The target is an ORF6C domain-containing protein from Bacillales.

Target sequence: MNTLKVISHEGQFVTESRDVAEMVDQQHKELLRTIRGYTGILTSAGLRSSDFFIPYTYQDAKKEIRPSFLLSRRGCDMVANKMIGQKGVLFTAAYVTRFEEMEKALNAPKLLSPSEQLKASMRLSLETSGDVEVLKGDVAELKEKVENQITLDHGEQRRLQRGIASRVYEVEKDVEIRKRLFSELHREIKDRFAVTSYKDVKRQDLQSAIRYVEAWIPKQK

Starting nanobody, numbered sequentially rather than by an antibody scheme: QVQLVESGGGLVQAGGSLRLSCAASGFISSDDFLAWFRRAPGKEREFVAYIVISDGFIEYTDSVKGRFTISRDHAKNTVSLQMNSLRPEDTAVYYCAKLGDSESYGGTYWGQGTRVTVSA

Predicted complex (target, then binder):
Amino acid sequence: MNTLKVISHEGQFVTESRDVAEMVDQQHKELLRTIRGYTGILTSAGLRSSDFFIPYTYQDAKKEIRPSFLLSRRGCDMVANKMIGQKGVLFTAAYVTRFEEMEKALNAPKLLSPSEQLKASMRLSLETSGDVEVLKGDVAELKEKVENQITLDHGEQRRLQRGIASRVYEVEKDVEIRKRLFSELHREIKDRFAVTSYKDVKRQDLQSAIRYVEAWIPKQK
Amino acid sequence: QVQLVESGGGLVQAGGSLRLSCAASGFISSDDFLAWFRRAPGKEREFVAYIVISDGFIEYTDSVKGRFTISRDHAKNTVSLQMNSLRPEDTAVYYCAKLGDSESYGGTYWGQGTRVTVSA
Repeated sequence: MNTLKVISHEGQFVTESRDVAEMVDQQHKELLRTIRGYTGILTSAGLRSSDFFIPYTYQDAKKEIRPSFLLSRRGCDMVANKMIGQKGVLFTAAYVTRFEEMEKALNAPKLLSPSEQLKASMRLSLETSGDVEVLKGDVAELKEKVENQITLDHGEQRRLQRGIASRVYEVEKDVEIRKRLFSELHREIKDRFAVTSYKDVKRQDLQSAIRYVEAWIPKQK
Repeated sequence: QVQLVESGGGLVQAGGSLRLSCAASGFISSDDFLAWFRRAPGKEREFVAYIVISDGFIEYTDSVKGRFTISRDHAKNTVSLQMNSLRPEDTAVYYCAKLGDSESYGGTYWGQGTRVTVSA
């Protein structure tokens, strides 16, 4: 019994039109014309012809490039359905058998023994699951640490500094007293937010710092 | 003996259009296919579209369906490829070709190619 060649093409099992033509004892030229007729009908009906027949080419023994098609199982079904007699039966038996063999091979475990494949799968699954849970925990911890450690960016530093200046100017008109108030307010910010510079205030604390500045009252005038 | 001469290639922005033409001279059988192939840098030559002379059947590779249109002018013995909605992935040297089937006389004939560049 002639074995029909079935290959994988872009995730789909197919057989080449030359192999089909040989099996059904038909000129390849005539099979191509038949398939072109079918694709025209499929397209006119709004169906995707590439689910049945994929345009293709091959290089013959003289290295000339010739047109062909790749036939899916649906494509083979369509060709076989229009055939009568012994050739149709034999063609149908051949492609059904071969496509089923390829599908079974795809679903079978790899060439490792059943025990080896199960062990490898279980080990990989356990390692992956464990690694994922550890990574999830590490990511969450790092995210919290980063958010808690992120200090003010350049624009946020300016916003806080402008707030400080605005409040000091609002409270006092005298230039010499303002100098002292600037020092006092900066010191209070550093103390309240536990930083050595207002630039080191955490981003998450920016709004708290701004509210503190806006409500600030100097201890002495 | 068949000679094929492509024209119409060039530089175009993504989303743009180009029309390639191929002037064929010499004997072309009704059993022959007139085709366009392309070769992108570092890739193998791939089929783009063909038209069968005997029945006028047209087919395209999936990646160009709806964007490219092949047509033939019998009077001028030319085949054209209208390329619309061009993408950077369409950048390639485009070749006009005449293919014979396994039962026809004559081999595959190629033009020299025309470069199409689609900028982002």

None of these binders was made or tested; all structures and binding effects are computed predictions.

## Variant 1

Problem: Does the variant with Val52 to Trp in CDR2 and Gly106 to Gln in CDR3 show enhanced predicted affinity over the starting binder, our first reference?

Solution: No, predicted affinity is diminished, and the reference stays. Neither binder can be placed reliably on the target, so contacts cannot explain the difference.

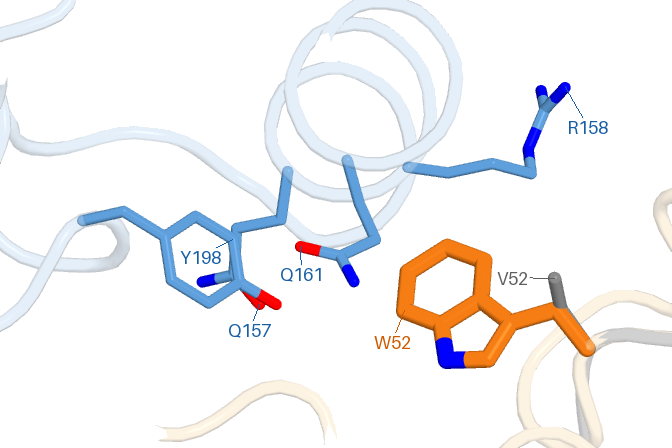
Val52 to Trp near target Gln157, Arg158, Gln161 and Tyr198 (blue), with the old side chain (gray) overlaid on the pose of the new one (orange). Throughout, dashed lines are the polar contacts of just the one model drawn; a bond that most other predictions lack is treated as absent in the text.

## Variant 2

Problem: What would you expect if Val52 to Trp were applied alone?

Solution: Expect weaker binding, likely, so the edit is dropped. Tryptophan may be too bulky for this CDR2 position, but that is a guess, since the binding arrangement remains uncertain.

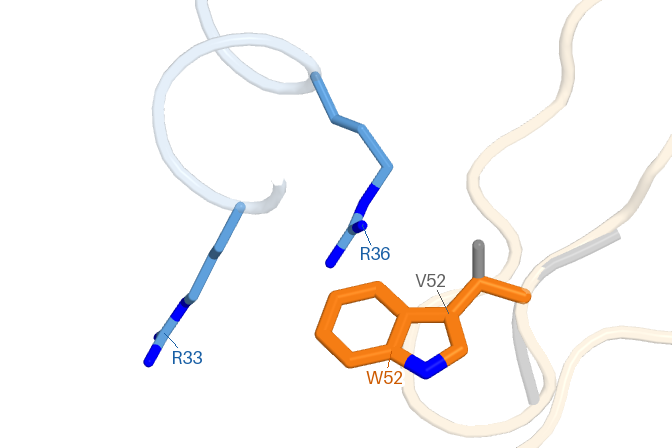
Val52 to Trp beside target Arg33 and Arg36.

## Variant 3

Problem: How does predicted binding shift, if at all, with Gly100 to His in CDR3?

Solution: It shifts sharply upward in the prediction, and this variant becomes the reference. The binder now adopts a well-defined pose, with a backbone hydrogen bond between His100 and target Arg66. Because that bond involves the backbone, the benefit may come from replacing a flexible glycine and steadying the loop.

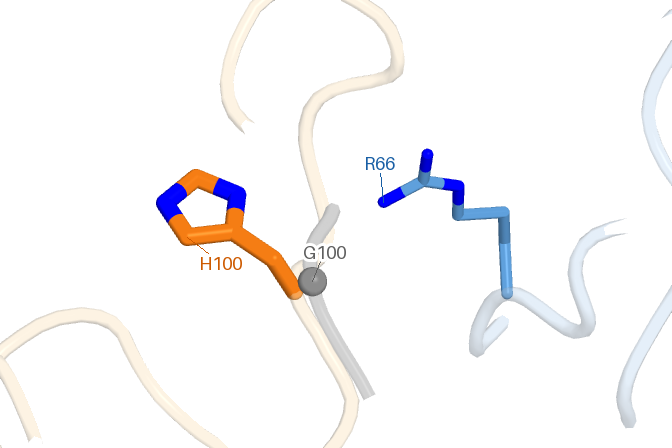
Gly100 to His beside target Arg66.

## Variant 4

Problem: Is the CDR2 variant with Tyr50 to Trp and Val52 to Gln worth synthesizing for tighter binding?

Solution: Probably not; predicted binding looks unchanged, and neither edit is kept. Tyr50 only grazes target Arg36 and Phe69, whereas Trp50 rests against target Thr57 and Pro67. Gln52 hydrogen-bonds to Arg36, where valine simply packed. Elsewhere, binder Phe33 and Asp101 gain contact with target Arg36 and Leu32 respectively, and binder Glu59 hydrogen-bonds to target Thr39. These additions bring no evident benefit, for reasons the contacts leave unclear.

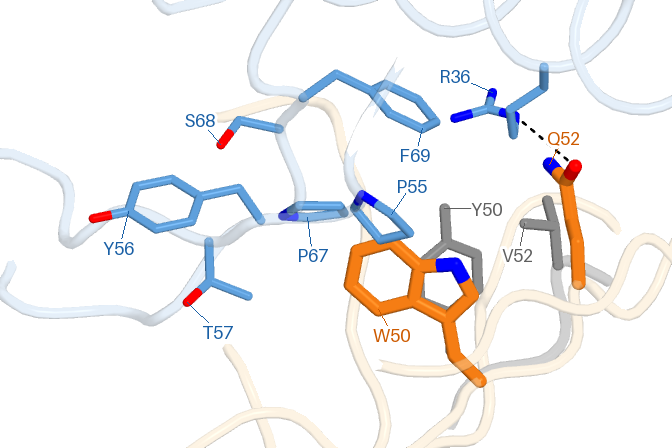
Tyr50 to Trp and Val52 to Gln near target Arg36, Thr57, Pro67 and Phe69.

## Variant 5

Problem: Is the Tyr105 to Ser variant predicted to be the better binder?

Solution: No, it is predicted to be comparable, so Tyr105 stays. Neither residue keeps a consistent contact with the target in this comparison, suggesting that the aromatic ring contributes little at this CDR3 position.

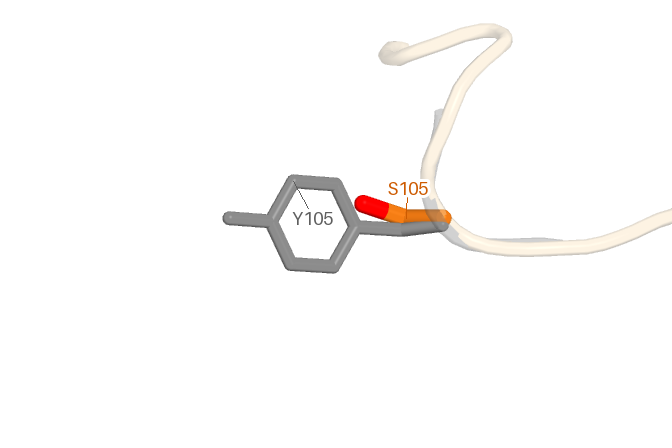
Tyr105 to Ser, with no target residue near enough to show.

## Variant 6

Problem: Does the CDR3 variant with Glu103 to Asn and Gly107 to Lys show enhanced predicted affinity over the reference?

Solution: No, predicted affinity is diminished, and both edits are dropped. Glu103 hydrogen-bonds to target Tyr58 and lies against both it and target Asp60, while Asn103 contacts target Lys29 instead. Gly107 brushes target Glu64 and Arg66; Lys107 settles against Glu64, to which binder Thr108 gains a hydrogen bond.

Meanwhile, binder Leu99 loses contact with target Pro67, and binder Ser102 loses its backbone hydrogen bond to Arg66. The loop seems to rearrange unfavorably, though neither edit can be singled out.

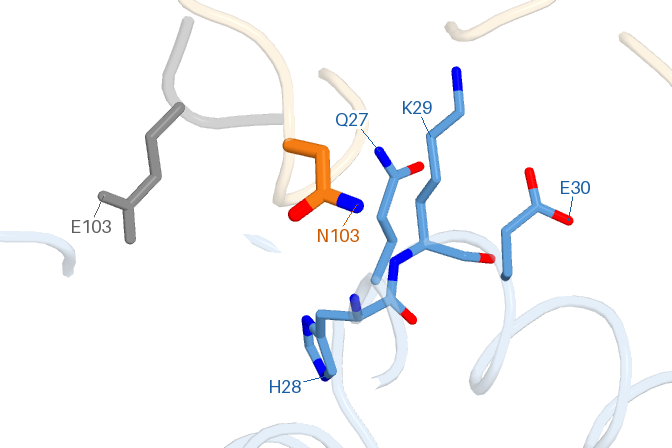
Glu103 to Asn near target Gln27, His28, Lys29 and Glu30, with the old binder overlaid on the new pose.

## Variant 7

Problem: What would you expect from Phe33 to Tyr in CDR1?

Solution: Expect stronger binding, probably; this becomes the reference. Both rings sit against target Pro67, but tyrosine also hydrogen-bonds to Arg36 on a target helix. The added hydroxyl appears to supply a polar contact without sacrificing the packing.

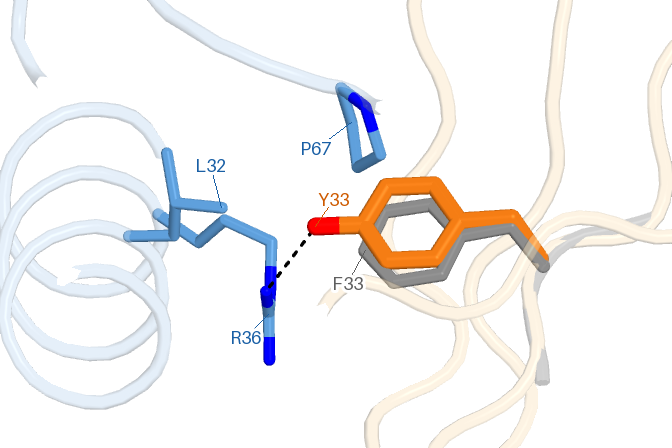
Phe33 to Tyr among target Leu32, Arg36 and Pro67.

## Variant 8

Problem: Can you tell how predicted binding shifts, if at all, with Glu103 to Leu?

Solution: The predicted shift is downward, so Glu103 stays. Leucine removes a negative charge close to target Asp60 and lies against Asp60 and Arg66, but gives up the hydrogen bond and packing with target Tyr58. Holding Tyr58 apparently matters more than relieving the repulsion, which also fits the variant containing Asn103.

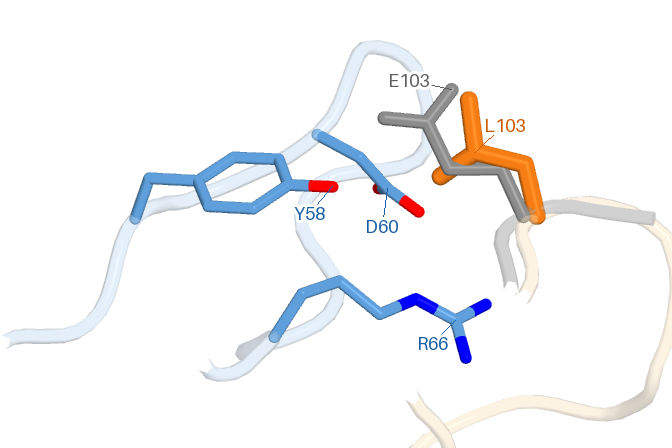
Glu103 to Leu beside target Tyr58, Asp60 and Arg66.

## Variant 9

Problem: Is the Tyr33 to Glu variant worth synthesizing if the goal is tighter binding?

Solution: No, it is predicted to bind far worse, and Tyr33 is retained. Glutamate might seem a natural partner for target Arg36, yet the variant has no dependable pose. A negative charge probably cannot replace a ring that covers target Pro67 while presenting a hydroxyl to Arg36.

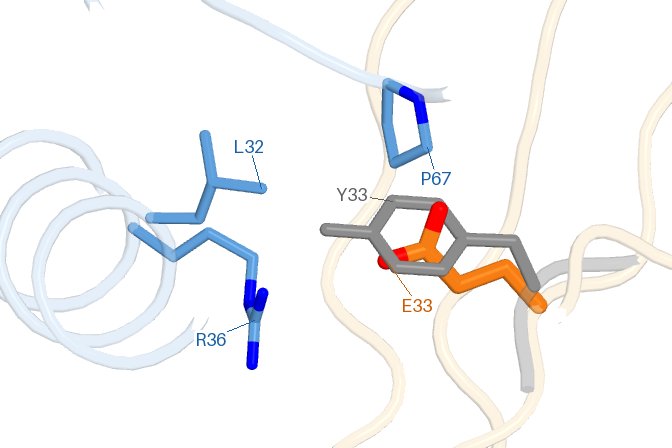
Tyr33 to Glu, overlaid on the reference pose, near target Leu32, Arg36 and Pro67.

## Variant 10

Problem: Is the variant with Thr108 to Lys in CDR3 predicted to be the better binder?

Solution: No, it is predicted to be worse and is set aside. Thr108 makes a backbone hydrogen bond to target Glu64 and also bonds to the backbone of target Ile65. Lysine keeps the former, touches both residues and adds a salt bridge to Glu64. However, the bond to Ile65 disappears, as does the backbone hydrogen bond between binder Gly106 and target Arg66. The charge pair apparently cannot repay those losses.

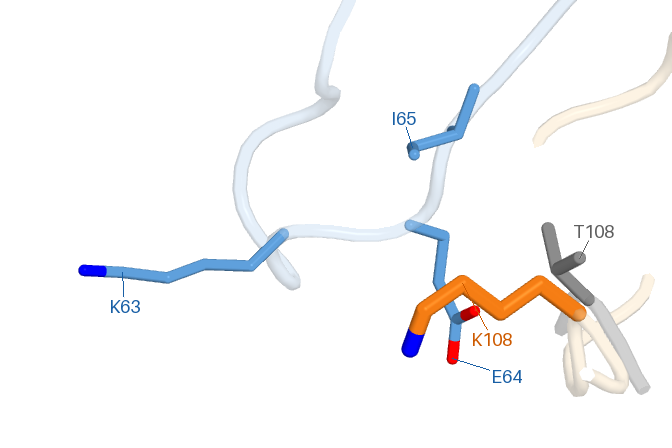
Thr108 to Lys beside target Lys63, Glu64 and Ile65.

## Variant 11

Problem: Does combining Tyr33 to Trp with Ser102 to Gly enhance predicted affinity?

Solution: No, predicted affinity is diminished, and the reference stands. Trp33 spreads across target Leu32, Arg36 and Pro67 but lacks tyrosine's hydrogen bond to Arg36. In CDR3, Gly102 preserves serine's backbone bond to target Arg66, while binder framework residue Phe37 loses touch with target Ile65. The lost contacts or a looser loop could be responsible; the paired edits leave this open.

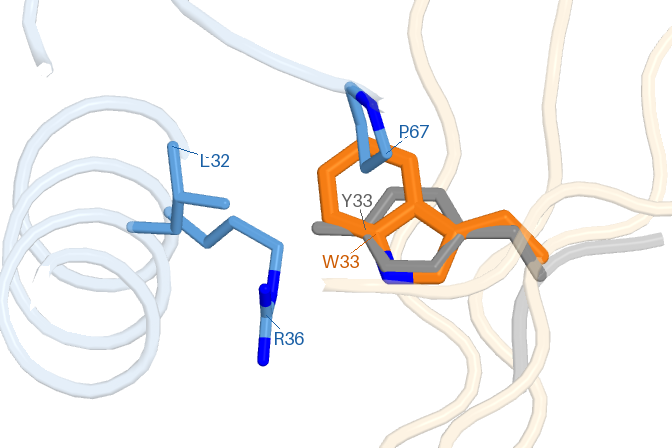
Tyr33 to Trp among target Leu32, Arg36 and Pro67.

## Variant 12

Problem: What would you expect if Gly106 to Arg were applied to the reference?

Solution: Expect roughly unchanged binding; Gly106 stays. Its backbone hydrogen bond to target Arg66 gives way to glancing contacts with target Glu64 and Arg66. That bond may be dispensable by itself, or attraction to Glu64 may offset its loss.

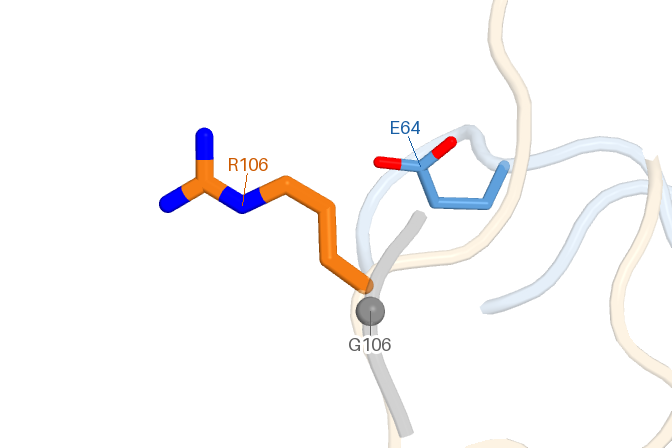
Gly106 to Arg beside target Glu64.

## Variant 13

Problem: How does predicted binding shift, if at all, with Asp101 to Lys in CDR3?

Solution: Predicted binding shifts steeply downward, and the edit is discarded. Asp101 nestles against target Lys29 and Pro67, whereas the lysine variant finds no convincing placement. A longer, positive side chain plausibly repels Lys29 and disturbs the neighboring loop contacts.

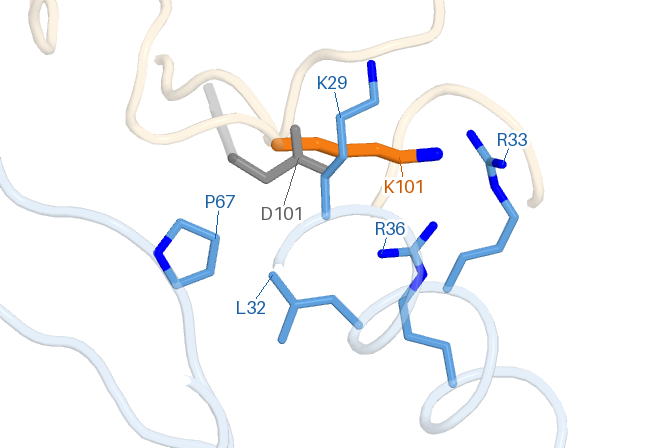
Asp101 to Lys, overlaid on the reference pose, near target Lys29, Leu32, Arg33, Arg36 and Pro67.

## Variant 14

Problem: Is the Thr108 to Tyr variant worth making for tighter binding?

Solution: No, its predicted binding is far weaker, so Thr108 remains. Threonine's hydrogen bonds to target Glu64 and Ile65 give way to an interface too uncertain to describe. Tyrosine also carries a hydroxyl, but its bulky ring probably holds that group too far out to fit against the target strand.

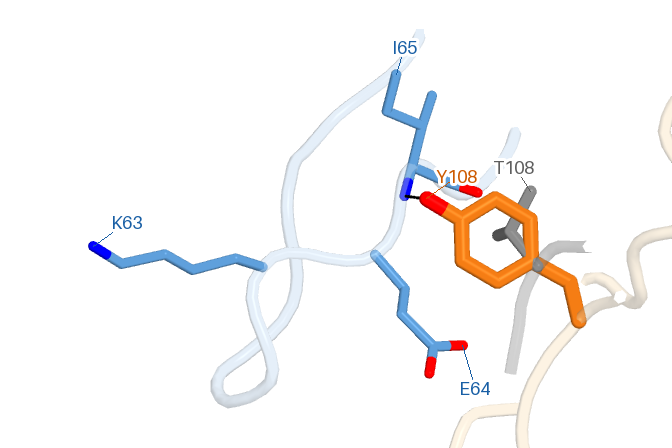
Thr108 to Tyr beside target Lys63, Glu64 and Ile65.

## Variant 15

Problem: Is the variant with Phe57 to Ser in CDR2 and Ser102 to Asp in CDR3 predicted to be the better binder?

Solution: Yes, it is predicted to be better, and both edits enter the reference. Asp102 keeps the backbone hydrogen bond to target Arg66 and adds packing and a salt bridge with target Lys29. Ser57 still touches target Arg36 but gives up phenylalanine's contact with target Thr39. Binder Glu59 now hydrogen-bonds to Thr39 and meets target Phe69, while binder Leu99 loses contact with target Ile65.

The salt bridge may help, as may extra room for Glu59, but neither edit is tried alone.

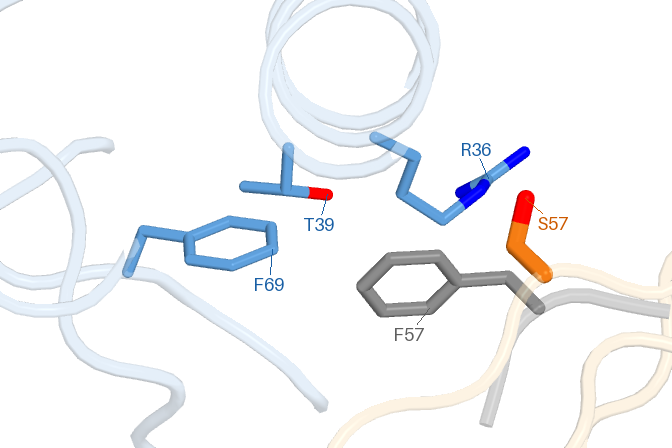
Phe57 to Ser near target Arg36, Thr39 and Phe69.

## Variant 16

Problem: Does the variant with Tyr33 to Arg and Thr108 to Ile show enhanced predicted affinity?

Solution: No, predicted affinity is greatly diminished, and neither edit is kept. No reliable pose emerges. Arginine puts a positive charge where tyrosine bonded to target Arg36, and isoleucine, though branched like threonine, has no hydroxyl for the backbone of target Ile65. Either edit, or both, could account for the decline.

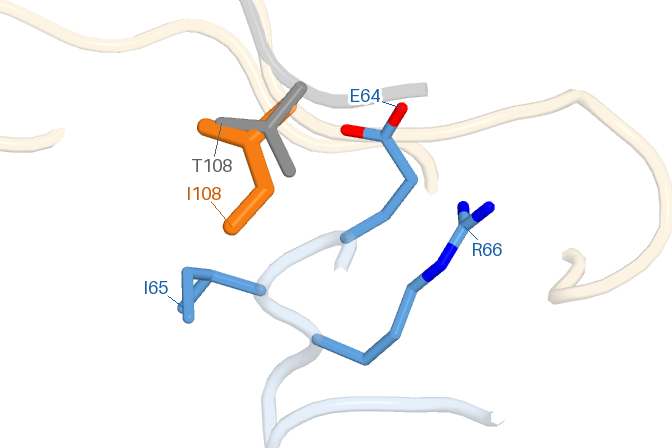
Thr108 to Ile, overlaid on the reference pose, near target Glu64, Ile65 and Arg66.

## What the predictions favor

Variant 15 is the best overall and is predicted to bind far better than the start. It carries Phe33 to Tyr, Phe57 to Ser, Gly100 to His and Ser102 to Asp.

Final sequence: QVQLVESGGGLVQAGGSLRLSCAASGFISSDDYLAWFRRAPGKEREFVAYIVISDGSIEYTDSVKGRFTISRDHAKNTVSLQMNSLRPEDTAVYYCAKLHDDESYGGTYWGQGTRVTVSA

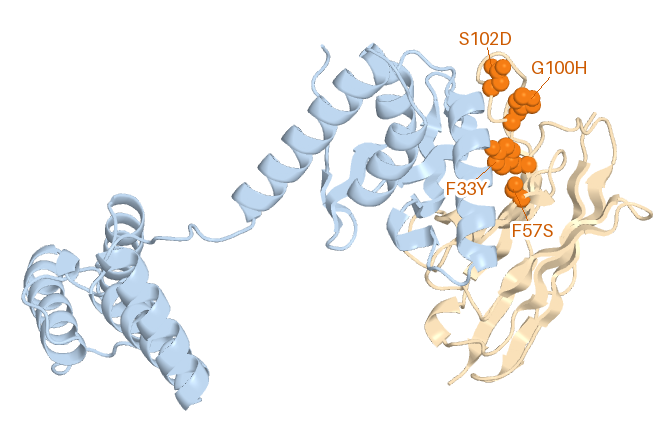
The final complex, with the target pale blue, the binder pale orange and side chains that differ from the start as orange spheres.

The predictions favor a CDR3 that runs along target Glu64 to Pro67, with backbone hydrogen bonds centered on Arg66. Within that loop, they prefer histidine over glycine at 100, a small hydroxyl-bearing threonine at 108, and glutamate at 103 to reach target Tyr58. Acidic residues at 101 and 102 suit target Lys29, although support for Asp102, like that for Ser57, comes from a paired edit.

In CDR1, they favor tyrosine at 33, linking target Pro67 and Arg36. Binder Val52, Ser57 and a salt-bridging Asp55 also surround Arg36, and binder Glu59 bonds to target Thr39. Framework aromatics Phe37, Phe47 and Trp110 cover the target strands at Pro55, Thr57 and Ile65.

Binder positions 105 and 106 appear more tolerant. The changes to avoid are tryptophan at 52, positive charge at 101, loss of the Tyr58 contact at 103, larger side chains at 108, and replacements at 33 that sacrifice either the ring or its hydroxyl.